Side-chain changes in an antibody Fv directed at a bacterial RelE/StbE family toxin

The site on this bacterial addiction module toxin, of the RelE/StbE family, posed a mixed chemical problem. Its helices and strands presented leucine, isoleucine, valine and phenylalanine among charged residues of both signs, so a binder had to cover hydrophobic surface without stranding charges or bringing like ones together. All structures and effects on binding described here came from computation, not measurement.

Target sequence: MDKVTKALKALNEYERKVAKLILEKIIRKDFSNLDIKKLKSREDIFRIRKGKIRIIYRIDKKGEVFILTIERRSDKTYKGL

Starting Fv: VH: QVQLVQSGAEVKKPGSSVKVSCKASGGSISDFDISWVRQAPGQGLEWMGWIITLIDLTNYAQKFQGRVIITADESSNTAYMELNSLKSEDTAVYYCAKWNLYFFFDNSNSDETPESIWGQGTMVTVSS VL: DIVLTQTPLSLPVSLGDQASISCRSSQSLQDGNGDQDLHWYLQKPGQSPKLLIYKGSKRASGVPDRFSGSGSGTDFTLKISRVEAEDLGVYFCSQTVRNAVWTFGAGTKLELK

Folding the sequences together gives this model.
């Protein structure tokens, strides 16, 4: 089972619907109305969050998006990063 | 070992629709993504669309947008491709294939060799 | 959209010959890590396509070492050092990374003279 399918299977039904909405926007290259933040240590890595869902992605020099993780958000203090 | 087995050949009239099935065995269809590719006689391969089966997320080639519907049914372990408003140029062999999203996602640190799993193909003939 | 242009479209050979097939992309297929997102498939008569080479140069499982892929950016080559009868068929290059689509070249038919 690949990394993305494994991540999606760890989500509940509601969380998968949220992930689907984010992924649809990414595929259409429509980043409007998304909560996007650049990660502190990297210029090319971004996080999108919506509800309890976080998607981390990398963008290459040509603007193509490569998804790194799909995960349930947790308290920042608990997660330690 | 995952295998993909497709429905049998079909003969259709122009203006009708076809729905081709792709049944998985040796694994759950919700464990992988499915792409549909067709090949007209004597011609090359033409991608039609894919589905992420677990979340029912589809992406269609622009040429087929509005005419193609790709679905998956976990209970029957089967994916489907429906092509509407058939024309004679839609005469082709239609393949389903396990699509490796690793090419879509960054896997620069992955040692995993991609799997290549294709159905046997379904001939659809569109003639008046 | 990305266009993949294969040359030649037909390649007549004798068994034991070296064969070389070219694929040119309308856009660079090199990613930010230097990986080449260009793949090669073989379709034998009456069969489904099968993956031969991925990421420009890596052989898929069970593929003989007489097959090699090379190239970078926009220009890629598949070589067969000594053609065998089971190598006959149509070779396709493809890419899967740009625009979340799967793109194929038109194909090169490897056939006996």
């Amino acid at each position: 089972m690949d990394k993305v399918t494994k991540a999606l299977k760890a989500l509940n039904e509601y969380e998968r619907k949220v992930a689907k909405l984010i992924l649809e926007k990414i595929i259409r290259k429509d980043f409007s109305n998304l909560d996007i933040k650049k990660l502190k240590s990297r210029e090319d890595i971004f996080r999108i969050r919506k509800g309890k869902i976080r998607i981390i992605y990398r963008i290459d020099k040509k603007g193509e998006v490569f998804i790194l993780t799909i995960e349930r958000r947790s308290d920042k203090t608990y997660k330690g990063l | 070992q995952v295998q993909l087995v497709q429905s049998g050949a079909e003969v259709k009239k122009p203006g009708s629709s076809v729905k081709v099935s792709c049944k998985a065995s040796g694994g759950s269809i919700s464990d992988f993504d499915i792409s549909w590719v067709r090949q007209a006689p004597g011609q090359g391969l033409e991608w039609m669309g894919w589905i992420i089966t677990l979340i029912d997320l589809t992406n269609y080639a622009q040429k087929f947008q509005g005419r193609v519907i790709i679905t998956a049914d976990e209970s029957s372990n089967t994916a489907y491709m429906e092509l509407n408003s058939l024309k004679s140029e839609d005469t082709a062999v239609y393949y389903c294939a396990k699509w490796n999203l690793y090419f879509f996602f960054d896997n620069s640190n992955s040692d995993e060799t991609p799997e290549s799993i294709w159905g046997q193909g379904t001939m659809v003939t569109v003639s008046s | 959209d990305i266009v993949l242009t294969q040359t030649p479209l037909s390649l007549p050979v004798s068994l034991g010959d070296q064969a070389s097939i070219s694929c040119r992309s309308s856009q660079s297929l090199q990613d930010g890590n230097g990986d080449q997102d260009l793949h090669w498939y073989l379709q034998k008569p009456g069969q489904s396509p099968k993956l031969l080479i991925y990421k420009g140069s890596k052989r898929a499982s069970g593929v003989p070492d007489r097959f090699s892929g090379s190239g970078s950016g926009t220009d890629f080559t598949l070589k067969i050092s000594r053609v065998e009868a089971e190598d006959l068929g149509v070779y396709f290059c493809s890419q899967t990374v740009r625009n979340a689509v799967w793109t194929f070249g038109a194909g090169t038919k490897l056939e006996l003279k």

Residues were numbered sequentially along each chain, not by an antibody convention, and binder residues are marked heavy or light. In the starting model, heavy L54, I55 and L57 of CDR-H2 lay against the target's helices, heavy F105 of CDR-H3 met target V4 and I67, and light R98 paired with target D60. This design was the first lead.

Variant 1. Heavy I55Q + heavy L101H, compared with the current lead, produced far looser predicted binding. Heavy I55 had rested against target L8, R16 and K20, whereas heavy L101 in CDR-H3 only grazed target D2. The variant could not be placed reliably on the target. A polar amide in a hydrophobic contact was a plausible cause, although the two changes were not separated.

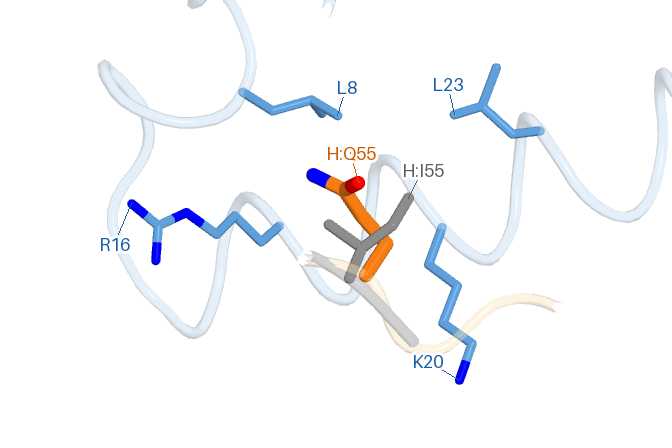
Heavy I55Q overlaid on the earlier pose, with the old side chain in gray, the new one in orange and target L8, R16, K20 and L23 in blue. The close-ups each come from a single predicted structure, whose polar contacts are dashed; the text counts only contacts that most of the models share.

Variant 2. Heavy D33T + heavy F105K was predicted to leave the Fv better able to bind. In CDR-H1, heavy D33 had sat near the like charge of target D2, to which threonine now made a hydrogen bond. Heavy K105 gave up the phenylalanine's contacts with target V4 and I67, but heavy L101 settled on target V4, and heavy F103 gained packing on target I27 and a main-chain hydrogen bond with target I67. Relief of repulsion and resettling of CDR-H3 may both have helped. This variant became the current lead.

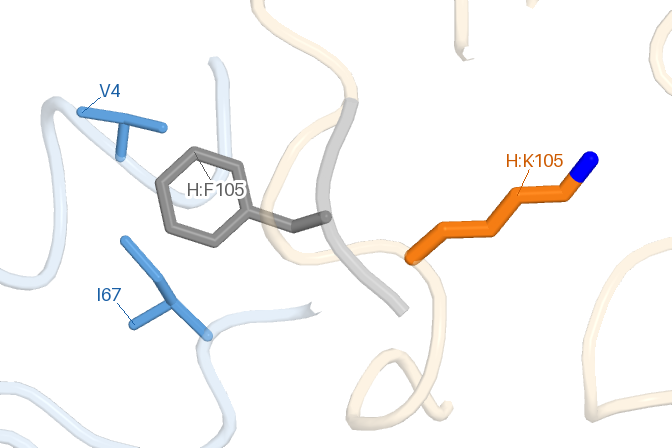
Heavy F105K with target V4 and I67.

Variant 3. For heavy L54T + heavy S108T, the computed verdict was neutral. Heavy T54 kept the leucine's contacts with target L8, K9 and R16, suggesting that a smaller, branched residue sufficed. Heavy position 108 in CDR-H3 lost a marginal contact with target K3, and heavy N59 left target I27. Neither change was kept.

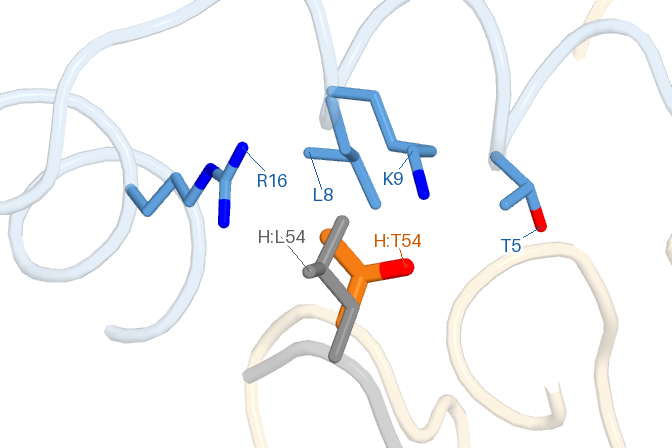
Heavy L54T with target T5, L8, K9 and R16.

Variant 4. Heavy L54R + heavy D106E gave much weaker predicted binding than the current lead and was discarded. No dependable complex emerged. Heavy D106 in CDR-H3 had only brushed target L68, while heavy L54 lay against target L8, K9 and R16. An arginine beside those two basic residues was therefore the likelier liability.

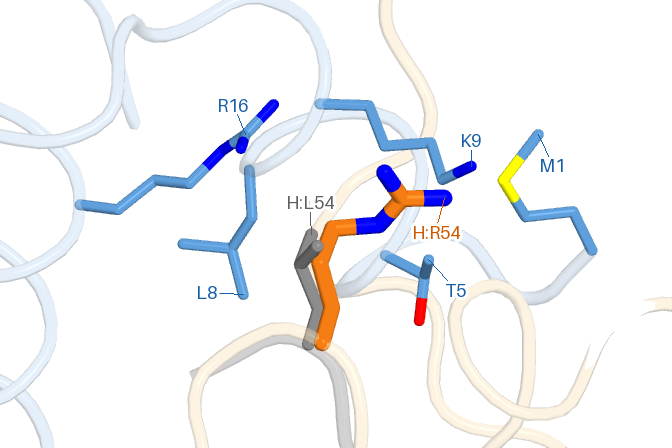
Heavy L54R overlaid on the earlier pose, near target L8, K9 and R16.

Variant 5. Heavy N59Y + light N99A was expected to leave the Fv about as able to bind as before. Heavy Y59 in CDR-H2 lay on target I27, as the asparagine had. In CDR-L3, light A99 lost a hydrogen bond to target K29 but preserved the backbone bond to target E64, and light R98 switched its salt bridge from target D60 to E64. These polar contacts appeared adaptable, and the lead was unchanged.

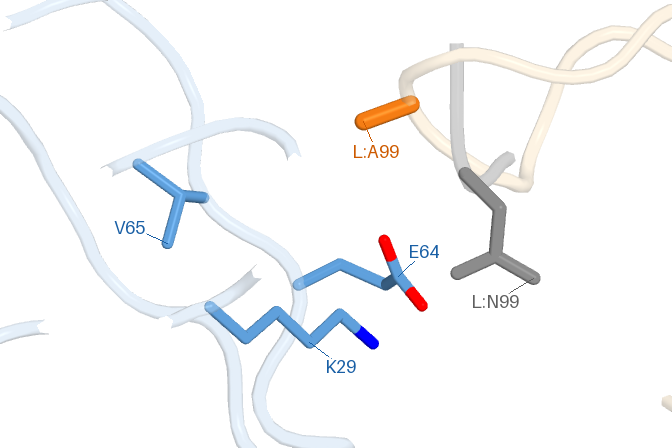
Light N99A with target K29, E64 and V65.

Variant 6. Heavy I55Y + heavy F104D returned a large predicted loss and was dropped. Heavy I55 had contacted target L8, R16 and K20, and heavy F104 in CDR-H3 had covered target K3, V4, I67 and I70. The variant had no credible bound arrangement. Tyrosine may have crowded the first site, aspartate may have been costly to bury in the second, or both.

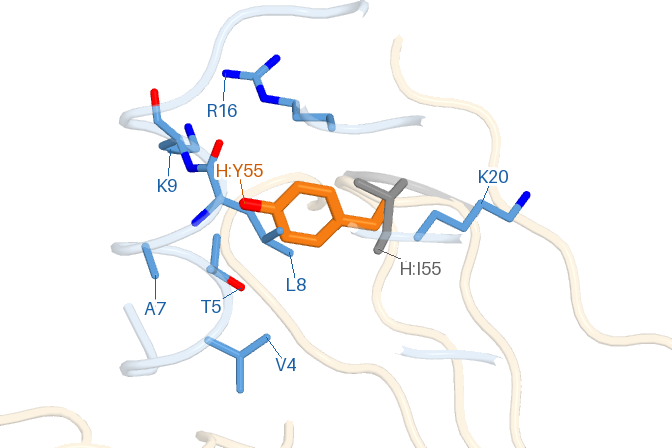
Heavy I55Y overlaid on the earlier pose, near target residues including L8, R16 and K20.

Variant 7. Heavy W50F + heavy N107G produced modelled binding comparable to that of the current lead, which was retained. The smaller ring at heavy position 50 in CDR-H2 scarcely reached target I27, implying that the tryptophan's fuller contact was dispensable. Heavy position 107 in CDR-H3 had no lasting target partner as either residue.

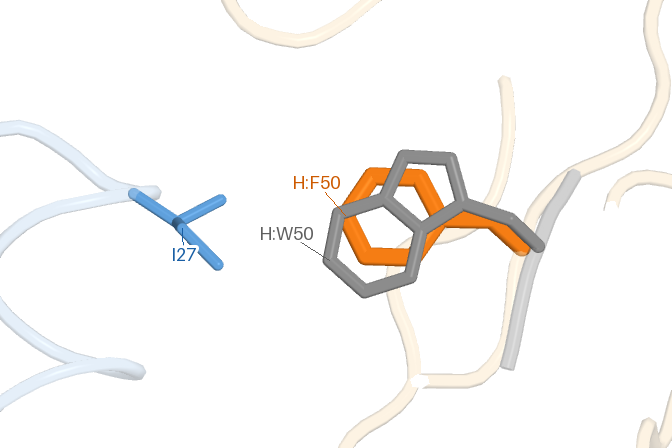
Heavy W50F with target I27.

Variant 8. Heavy I55V + heavy N59G was predicted to leave the Fv less able to bind, and was not adopted. Heavy V55 still met target L8 and R16 but lost both packing and a backbone hydrogen bond with target K20. Heavy G59 no longer reached target I27, and heavy L101 left target V4. Valine may have been one carbon too short, although glycine could also have loosened CDR-H2.

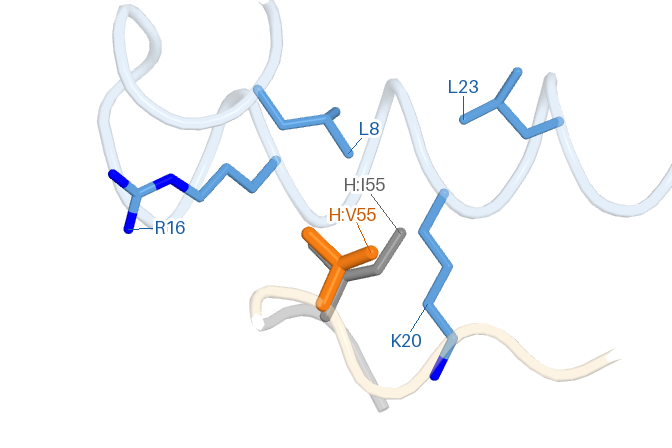
Heavy I55V with target L8, R16, K20 and L23.

Variant 9. The computed verdict on heavy F104I + heavy D106F was neutral. Heavy I104 held target V4 and I67 but released K3 and I70, while heavy F106 spread across target K3, V4, A7, L68 and T69. Light D31 gained target F66, whereas heavy N59, L101 and F103 lost packing on target I27, V4 and I67, respectively. Gains and losses may have cancelled, and the lead stood.

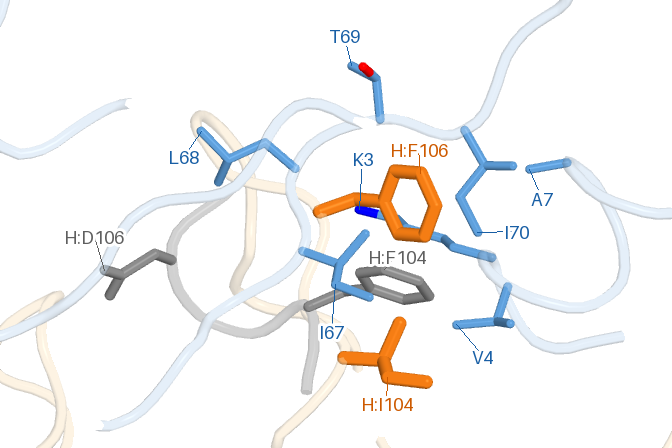
Heavy F104I + heavy D106F, with the old binder overlaid on the new pose, near target K3, V4, A7 and I67 to I70.

Variant 10. Heavy N107W + heavy E112H yielded predicted binding equivalent to the current lead's. Heavy W107 newly reached target I45, R58 and L68, while heavy H112 in CDR-H3 lost faint contacts with target M1 and D2. Heavy F104 exchanged target K3 for L23, and heavy N59 and L101 again lost their packing. The added aromatic surface brought no evident net benefit, and neither change was kept.

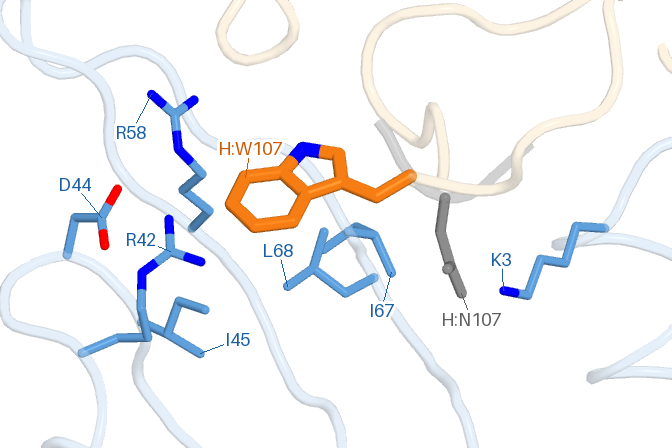
Heavy N107W with target residues including I45, R58 and L68.

Variant 11. Heavy L57Y + heavy N107T was expected to leave the Fv far less able to bind, and was rejected. Heavy L57 had nestled among target K20, L23, E24 and I27, but the variant's placement was uncertain. Because heavy position 107 had accepted both glycine and tryptophan, a tyrosine too bulky for the leucine's niche was the more probable cause.

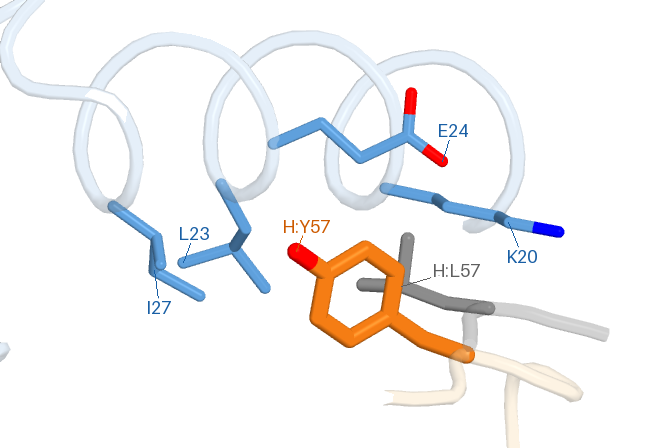
Heavy L57Y with target K20, L23, E24 and I27.

Variant 12. Heavy L54I + light A100Y returned a predicted gain. Heavy I54 contacted target L8, K9 and R16, as leucine had. In CDR-L3, light Y100 reached target I27, where alanine had made no persistent contact. Extra cover for this hydrophobic residue offered one explanation, though a better fit of isoleucine could not be excluded. Both changes entered the current lead.

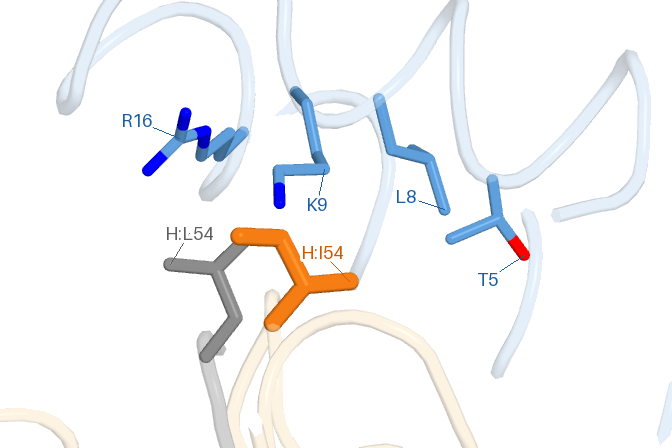
Heavy L54I with target T5, L8, K9 and R16.

Variant 13. Heavy S30D + heavy F32L, both in CDR-H1, produced much the same predicted binding as the current lead. Heavy S30 had hydrogen-bonded to target K9, but aspartate formed no salt bridge in its place and merely skimmed target T5. Heavy position 32 stayed disengaged from the target. The pair was not carried forward.

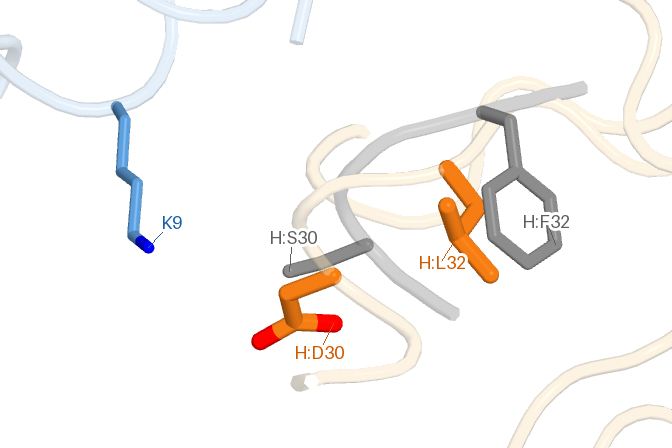
Heavy S30D + heavy F32L with target K9.

Variant 14. Heavy T53P + heavy N100D was modelled as leaving the Fv about equally able to bind. Neither position, in CDR-H2 and CDR-H3 respectively, engaged the target consistently before or after. A salt bridge appeared between heavy D106 and target R58 without evident advantage, and the lead remained.

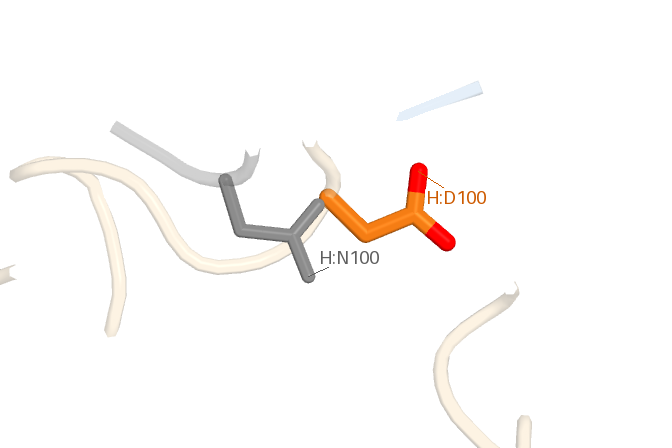
Heavy N100D, with no target residue close enough to be drawn.

Variant 15. For light G32S + light K58N, the predicted verdict was neutral. Light S32 in CDR-L1 added a hydrogen bond to target R58 that glycine had lacked, while light position 58 in CDR-L2 remained uninvolved. The new bond may have done little more than replace one to water. Neither change was retained.

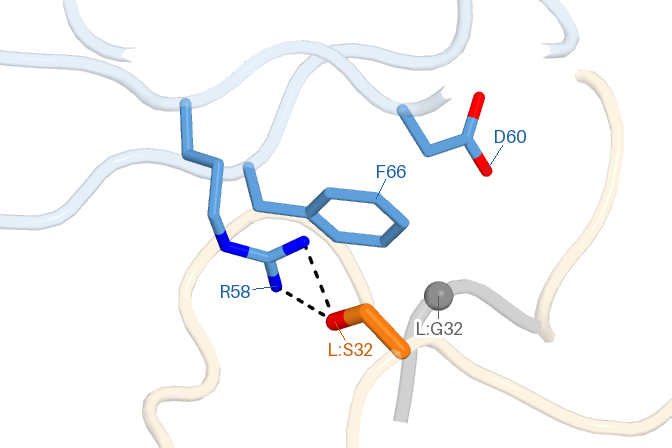
Light G32S with target R58, D60 and F66.

Variant 16. Light S28V + light G32Y gave computed binding on a par with the current lead and was not adopted. Light position 28 in CDR-L1 stayed in glancing contact with target K62, and light Y32 newly lay against target R58 and F66. The contacts did not explain why this added packing brought no gain.

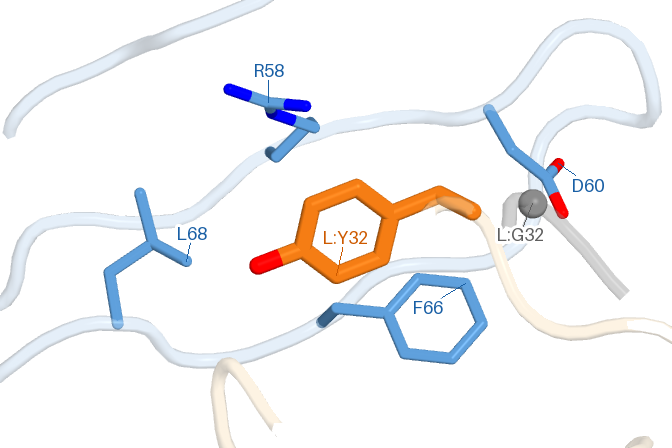
Light G32Y with target R58, D60, F66 and L68.

The best design overall was variant 12, carrying heavy D33T + heavy L54I + heavy F105K + light A100Y. It was predicted to bind better than the starting Fv, with moderate confidence in the modelled interface.

Final Fv: VH: QVQLVQSGAEVKKPGSSVKVSCKASGGSISDFTISWVRQAPGQGLEWMGWIITIIDLTNYAQKFQGRVIITADESSNTAYMELNSLKSEDTAVYYCAKWNLYFFKDNSNSDETPESIWGQGTMVTVSS VL: DIVLTQTPLSLPVSLGDQASISCRSSQSLQDGNGDQDLHWYLQKPGQSPKLLIYKGSKRASGVPDRFSGSGSGTDFTLKISRVEAEDLGVYFCSQTVRNYVWTFGAGTKLELK

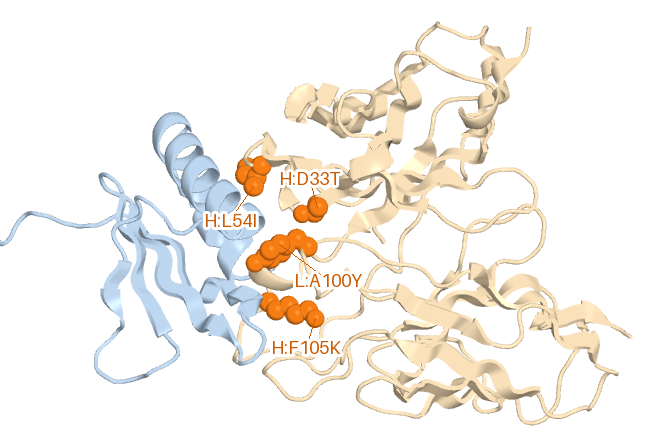
The final complex, with the target in pale blue, the binder in pale orange and side chains that differ from the start as orange spheres.

The predictions favored a compact aliphatic face on CDR-H2: heavy I54 against target L8, K9 and R16, heavy I55 extending to target K20, and heavy L57 beside target L23 and I27. Heavy position 54 also accepted leucine or threonine, whereas every variant altering heavy 55 or 57 fared worse, always with a second change present. Aromatic residues completed the core, with heavy Y102 on target F66, heavy F103 on target L23, I27 and I67 and bonded to the I67 backbone, heavy F104 on target V4 and L8, and heavy W50 and light Y100 on target I27. Around them, heavy D31 and light R98 formed salt bridges with target K9 and D60, and neutral threonine occupied heavy 33.

By inference from these paired changes, the predictions disfavored an acid near target D2, a base near target K9 and R16, polar or shorter residues at heavy 55, bulky rings at heavy 55 or 57, and a charge at heavy 104. Added contacts around target R58 and L68 brought no net gain. They favored a binder that fitted the hydrophobic patch closely and kept like charges apart at its rim.